Substitutions in a nanobody designed against a TusA-related sulfurtransferase

The starting design was a nanobody of 115 residues, modeled with its CDR1 and CDR3 loops resting against helices and neighboring loops of a TusA-related sulfurtransferase from Pseudomonadota. All structures and binding effects described here were computed, not measured.

Target sequence: MLPGAAAPPAVEFDPLSGVVSDASSRRSSSMQIQIHKEVDARGLMCPLPILRAKKALADMESGQILKVLATDPGSQRDFAAFAKQTGNEIVESSAHDKVFTFLLRRR

Starting nanobody: QLQLVESGGGLVQAGGSMRLSCAASRNLEYFIVGWHRQAPGKQRELVAKIDGDRTDYADSVKGRFTISRDNTKNTVYLQMNSLKVEDTAVYYCAAAVKAVGLDYWGQGTQVTVSS

Structure prediction before any mutation:
Amino acid sequence: MLPGAAAPPAVEFDPLSGVVSDASSRRSSSMQIQIHKEVDARGLMCPLPILRAKKALADMESGQILKVLATDPGSQRDFAAFAKQTGNEIVESSAHDKVFTFLLRRR
Amino acid sequence: QLQLVESGGGLVQAGGSMRLSCAASRNLEYFIVGWHRQAPGKQRELVAKIDGDRTDYADSVKGRFTISRDNTKNTVYLQMNSLKVEDTAVYYCAAAVKAVGLDYWGQGTQVTVSS
Repeated sequence: MLPGAAAPPAVEFDPLSGVVSDASSRRSSSMQIQIHKEVDARGLMCPLPILRAKKALADMESGQILKVLATDPGSQRDFAAFAKQTGNEIVESSAHDKVFTFLLRRR
Repeated sequence: QLQLVESGGGLVQAGGSMRLSCAASRNLEYFIVGWHRQAPGKQRELVAKIDGDRTDYADSVKGRFTISRDNTKNTVYLQMNSLKVEDTAVYYCAAAVKAVGLDYWGQGTQVTVSS
């Protein structure tokens, strides 16, 4: 299992294809991820970020993307286990300033 | 992340009693909590679980063991009465959130029942 070399930039980018590309490689117009719903679970402790994400995913269609923000230190492990157990896919996982961001594809 | 620490194990004579404690690093409100045991040479087995107010027990311990929860202390207990030599095992506390793949385990506490 090898890491992808040129992973696209984290998602903060999108929506604006008309923006001057002063950001290095805010390129993602060829790889645009449409966020269907966002859950802000910052400040919540285990297991609440997972429970909020599960509730949100239940109202979504297969293939739609949920964005989750979390600060609980175990979130990366917890969301990995959640994805494996439920069949929802983590399509992006990143951390910045102690905030974890996950993009989950509804199965 | 949830940490679980078991205590209260040790040596006890058959017919005796012992209480195990499982202290959690945070509130267990959303967790199903269980005690499992593993005797030498055997697979780990569920002994008792508590989910809110509902409790369930393995047939081998019904009537002798009682699981309980004190949410003000983030602690789950296993009261073991009428102990038998076959209850000798390492006892593990585990906590899970059903159907979402989260489970956490303690390191275990030894219970030895002598005849």

Numbering runs sequentially along each chain and follows no antibody scheme. In the binder's CDR1, R26 lay against target M45, Y30 covered target P47, L48 and L51, and F31 also met P47. In CDR3, V97 touched the same proline, V100 nestled among target I50, K54 and F82, and L102 rested on target I50 and D78. Binder Y104 leaned on target C46 and R77 and hydrogen-bonded to D78. Backbone hydrogen bonds linked binder D103 to target R77 and framework residue Q1 to target D72. Each trial was compared with the best design up to that point, called the parent sequence.

Trial 1 made the CDR1 substitution Y30L, which in this binder was predicted to leave binding about the same. Leucine kept the tyrosine's contacts with target P47 and L48 but no longer reached L51. A smaller hydrophobic side chain therefore seemed sufficient for this nonpolar patch. With nothing gained, the parent sequence kept Y30.

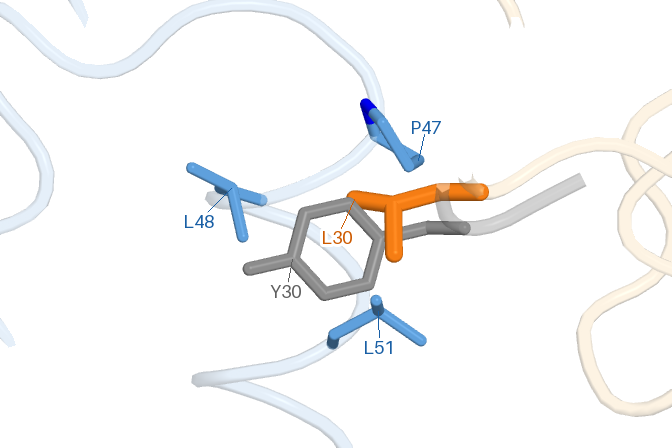
Y30L beside target P47, L48 and L51, with the old side chain in gray, the new one in orange and target residues in blue. Here and below, any dashes link polar atoms that lie close in one sampled model; the description keeps to bonds found in a majority of the models.

Trial 2 combined R26F in CDR1 with A99T and L102V in CDR3. Under this variant, interaction with the target was predicted to be strongly disfavored. In the parent sequence, R26 met target M45, A99 grazed target K54, Q85 and T86, and L102 lay on target I50 and D78. The variant could not be placed reliably, so its contacts were unknown. The shorter valine may have fallen short of I50, but no single substitution could be blamed.

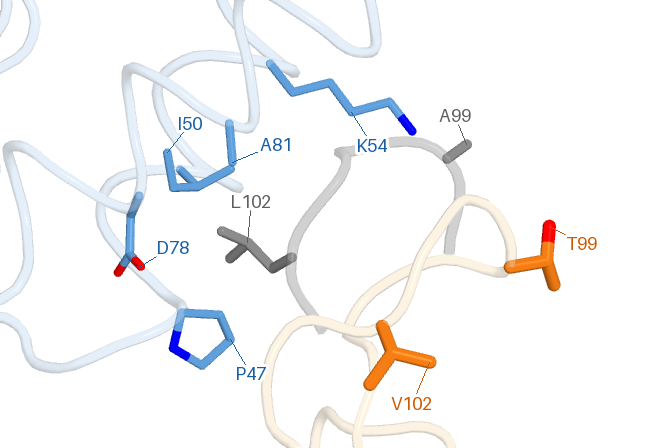
L102V and A99T laid onto the parent pose, near target P47, I50, K54, D78 and A81.

Trial 3 joined R26F to the CDR3 substitutions V100I and Y104N. Our calculations indicated that the set greatly disfavored complex formation, and no dependable binding position emerged. Asparagine is much shorter than tyrosine and might not have reproduced its packing against target C46 and R77 or its hydrogen bond to D78. The changes beside target M45 and F82 could also have contributed.

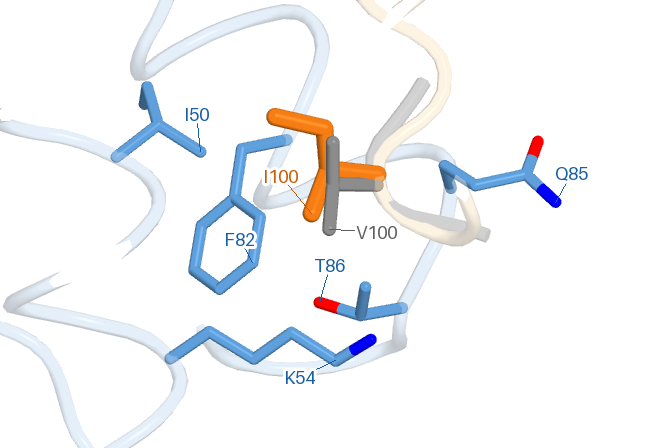
V100I overlaid on the parent pose, among target I50, K54, F82, Q85 and T86.

Trial 4 tested D103S in CDR3. Per the model, it probably left recognition of the target intact. The binder shifted, serine made no lasting contact in place of the backbone hydrogen bond to target R77, and binder Y104 also came away from that arginine. The contacts with R77 thus appeared dispensable, although the parent sequence stayed as it was.

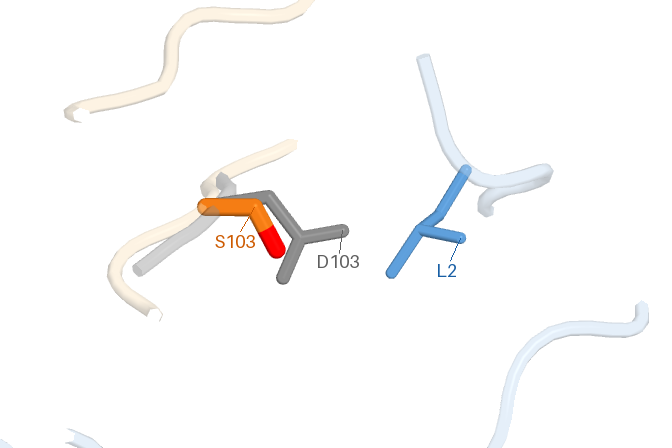
D103S near target L2, with the old binder laid onto the new pose.

Trial 5 introduced F31Y in CDR1, and in this binder it reduced predicted binding. Phenylalanine had sat against target P47, whereas the tyrosine variant found no convincing placement. Tyrosine adds only a hydroxyl group, which suggests that the site lacked either the room or a hydrogen-bonding partner for it.

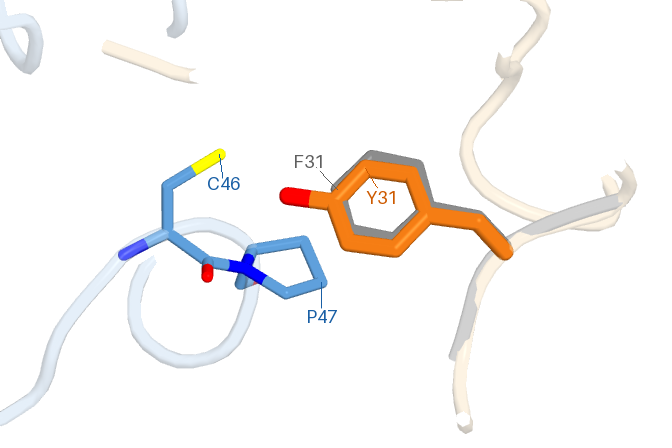
F31Y superimposed on the parent pose, beside target C46 and P47.

Trial 6 brought together R26N, L102K and Y104L. Under this variant, the modeled interaction was heavily disfavored, and the binder's position was uncertain. Lysine put a charge where leucine had covered target I50, a likely cost even with acidic D78 nearby. Leucine at binder position 104 had no hydroxyl to offer D78, and asparagine at 26 had less reach toward target M45. These possible costs could not be separated.

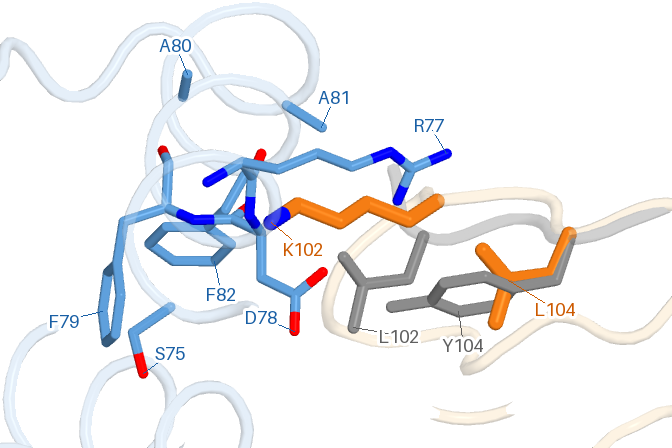
L102K and Y104L laid onto the parent pose, with target residues including R77, D78, A81 and F82.

Trial 7 made the substitution F31V, which our calculations indicated strongly disfavored complex formation. The ring that had met target P47 was gone, and the new contacts could not be assigned with confidence. Aromatic faces pack well against proline, and a short, branched valine offers far less surface. Together with F31Y, this pointed to a preference for an unmodified phenyl ring.

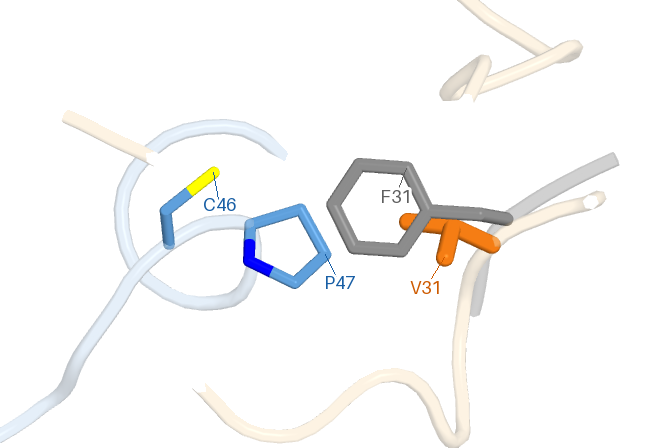
F31V next to target C46 and P47.

Trial 8 combined Y30S, F31L and L102I. Per the model, they probably impaired recognition severely, leaving no trustworthy pose. The variant removed both CDR1 rings from around target P47 and moved the branch point of the side chain facing target I50 and D78. The result agreed with the sensitivity of binder position 31 but did not isolate it.

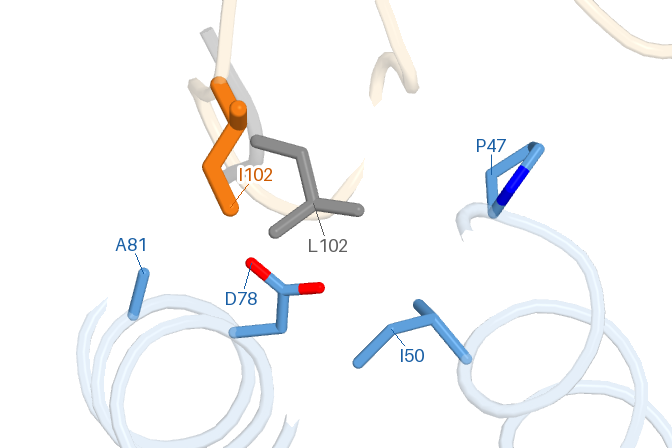
L102I with target P47, I50, D78 and A81.

Trial 9 tested Y30K, which in this binder sharply reduced predicted binding. Tyrosine had covered target P47, L48 and L51, while the lysine variant had no well-defined placement. Since leucine had been tolerated here, loss of the ring was an unlikely explanation. More plausibly, a charged group was poorly suited to this hydrophobic patch.

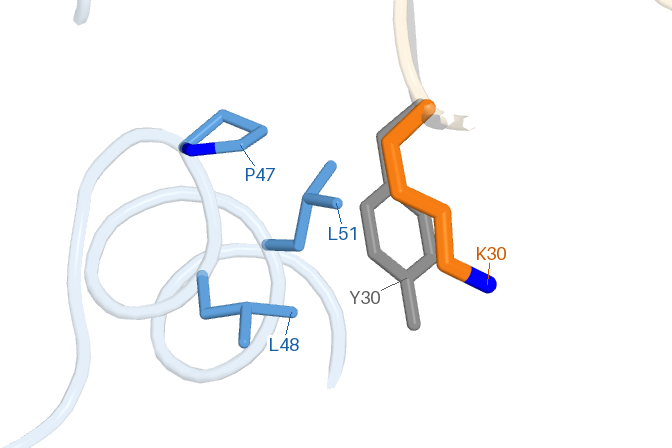
Y30K overlaid on the parent pose, facing target P47, L48 and L51.

Trial 10 introduced A99E in CDR3. Under this variant, interaction with the target was predicted to be favored. Alanine had only brushed target K54, Q85 and T86, but glutamate formed a salt bridge with K54. Its length and negative charge apparently turned a marginal position into a useful partner for this helix lysine. A99E was carried forward into the parent sequence.

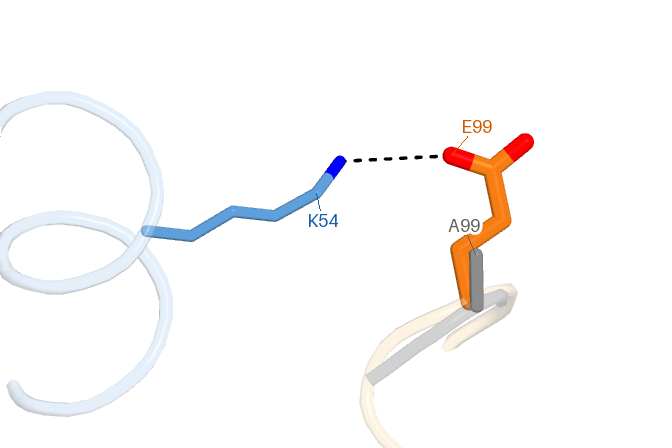
A99E and target K54.

Trial 11 made the adjacent substitution K98E, and our calculations indicated that it favored complex formation. Lysine had made no persistent target contact, and glutamate merely skimmed target Q85, so direct contacts did not explain the gain. Reversing the charge may have made the loop more compatible with target K54 at a distance. The parent sequence now carried both K98E and A99E.

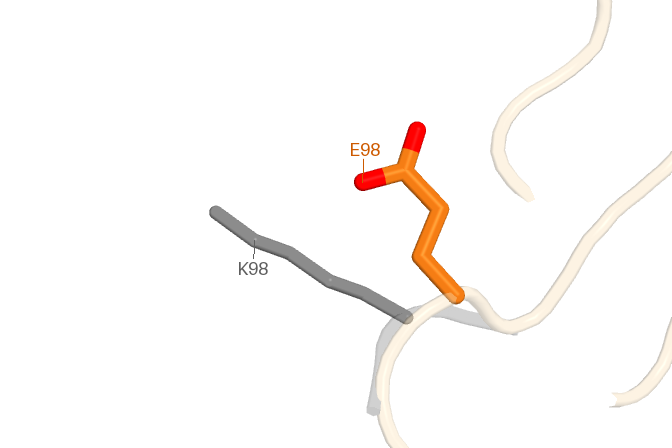
K98E, with no target residue close enough to be drawn.

Trial 12 tested G101S in CDR3. Per the model, it probably impaired recognition to a large degree. Glycine had lightly touched target A81 and Q85, and the serine variant could not be positioned reliably. Glycine fits tight spaces and allows backbone angles that other residues resist. Either property could have mattered between binder V100 and L102, which both pressed against the target.

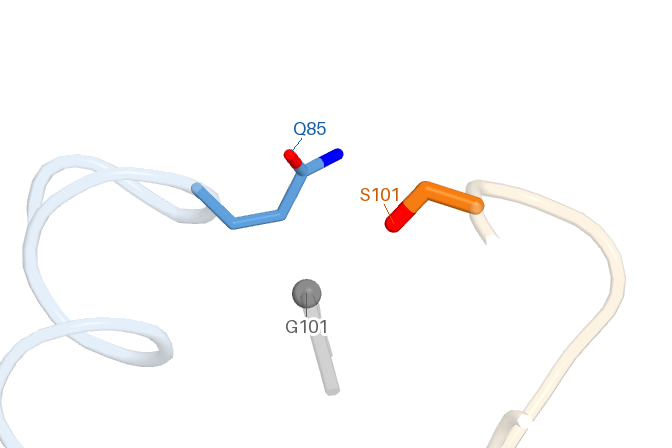
G101S laid onto the parent pose, near target Q85.

Trial 13 introduced D103I, which in this binder lowered predicted binding. The backbone hydrogen bond to target R77 was present before and after, so the contacts offered no explanation. Serine had been tolerated here in an earlier parent sequence, which argued against a strict need for the negative charge. The variant was set aside.

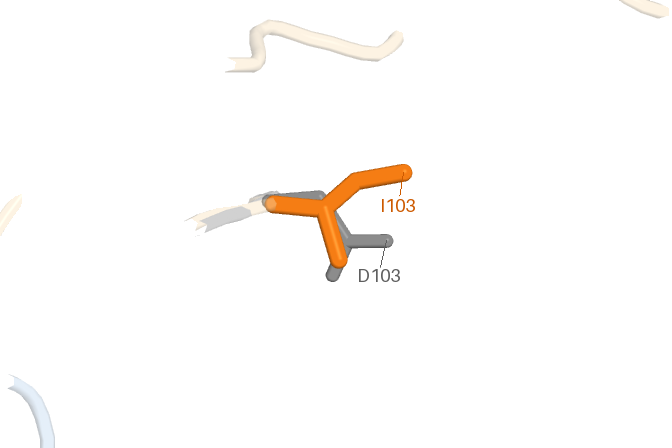
D103I, with no target residue within drawing distance.

Trial 14 combined I32T in CDR1, D51E in CDR2 and D103I in CDR3. Under this variant, the computed interaction with the target was favored. Binder positions 32 and 51 had no stable target contact before or after. Position 103 lost its backbone hydrogen bond to target R77, and binder Y104 lost its packing against target C46, so the contacts did not account for the improvement. An indirect effect on loop shape was possible. Because D103I alone had been unfavorable, the other substitutions, singly or together, presumably outweighed or altered its effect. All three entered the parent sequence.

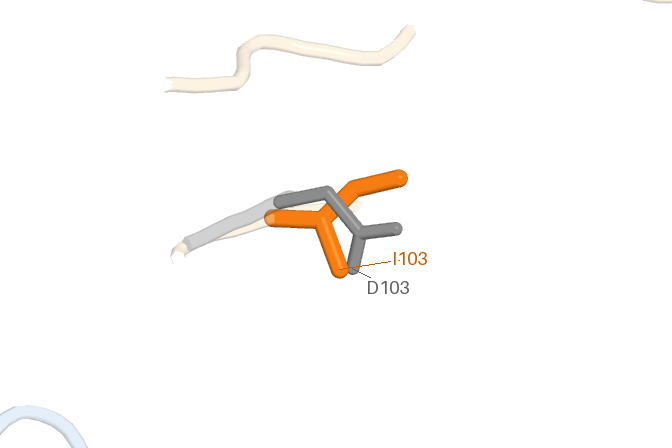
D103I in the combined variant, with no target residue near enough to show.

Trial 15 combined R26Y, V97T and L102F. Our calculations indicated that they greatly disfavored complex formation, and no reliable pose was found. In the current parent sequence, R26 both lay against target M45 and formed a salt bridge with target D72, a pairing unavailable to tyrosine. Threonine placed a hydroxyl where V97 had met target P47, and phenylalanine added bulk where L102 had fitted against target P47, I50 and D78. Any of these might have contributed.

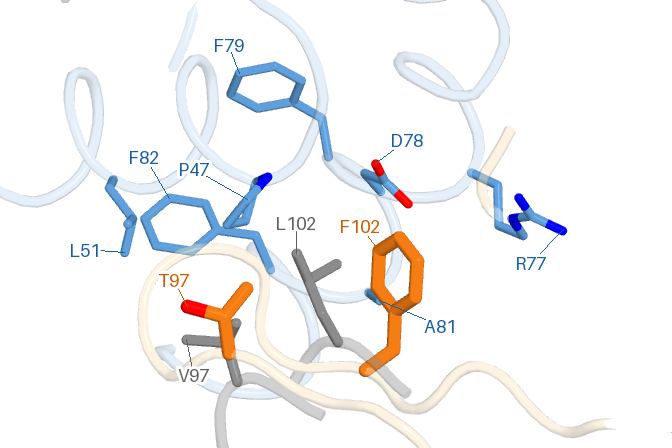
L102F and V97T superimposed on the parent pose, with target residues including P47, L51, D78 and F82.

Trial 16 tested G101D. Per the model, it probably caused a severe loss of recognition. Glycine had again just grazed target A81 and Q85, and the variant's placement was unresolved. Neutral serine and acidic aspartate had now fared similarly, so crowding or backbone strain seemed a likelier cause than charge.

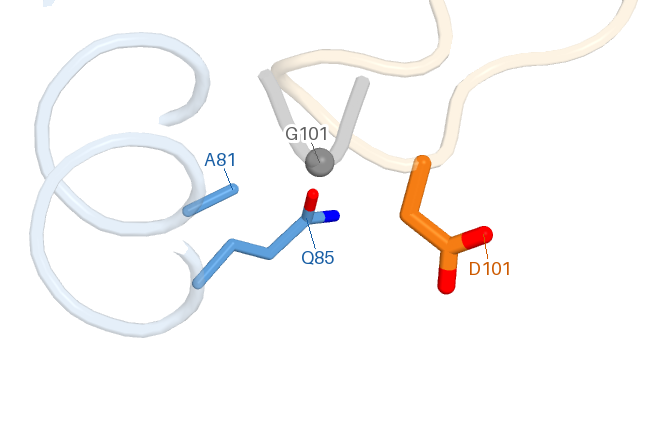
G101D beside target A81 and Q85.

Trial 17 made the CDR3 substitutions A96S, E99D and V100I, which in this binder greatly reduced predicted binding. Position 96 still had no lasting target contact, and isoleucine kept the valine's contacts with target I50, K54 and F82. Binder E99 only brushed target K54, Q85 and T86 in this parent sequence, and the shorter aspartate lost touch with K54. Elsewhere, binder Y104 regained target C46, while binder Q1 lost its backbone hydrogen bond to target D72. These modest changes did not clearly explain so large a drop, and the parent sequence was retained.

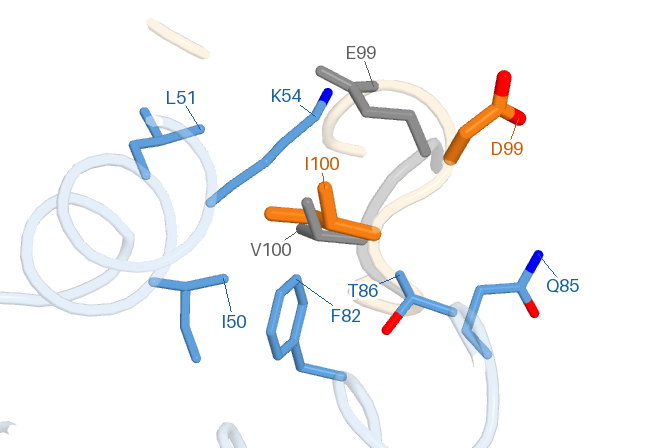
V100I and E99D among target I50, L51, K54, F82, Q85 and T86.

The highest-ranked design was that of trial 14, carrying I32T, D51E, K98E, A99E and D103I. Its predicted binding was far better than that of the starting design, and its interface was modeled with moderate confidence.

Final nanobody: QLQLVESGGGLVQAGGSMRLSCAASRNLEYFTVGWHRQAPGKQRELVAKIEGDRTDYADSVKGRFTISRDNTKNTVYLQMNSLKVEDTAVYYCAAAVEEVGLIYWGQGTQVTVSS

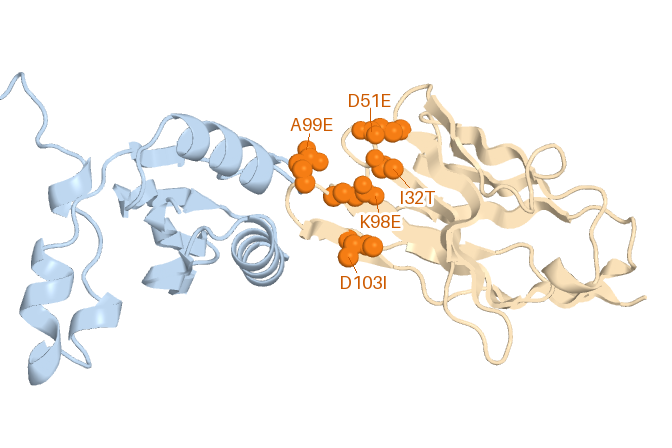
The whole final complex, with the target in pale blue, the binder in pale orange and the side chains that differ from the start as orange spheres.

Against this target, the predictions favored hydrophobic coverage of the surface around P47 and I50. Binder F31 lay on target C46 and P47 and was preferred to both tyrosine and valine. Position 30 accepted tyrosine or leucine over target P47 and L48. In CDR3, the aliphatic V97, V100 and L102 together covered target P47, I50 and F82, with glycine preferred at 101. Polar links ran from binder Q1 and R26 to target D72 and from binder Y104 to target D78. Positions 26, 97, 100, 102 and 104 were changed only in combinations, all strongly unfavorable, so keeping them is prudent although their individual needs remained unresolved.

At the edge of that surface, the predictions favored glutamate at binder positions 98 and 99, near target Q85 and K54, although the salt bridge to K54 did not persist in the final model. Position 103 was more permissive and was best judged along with the substitutions accompanying it. The changes to avoid, by these predictions, were lysine at 30, a hydroxyl or a small side chain at 31, and even a small added side chain at 101.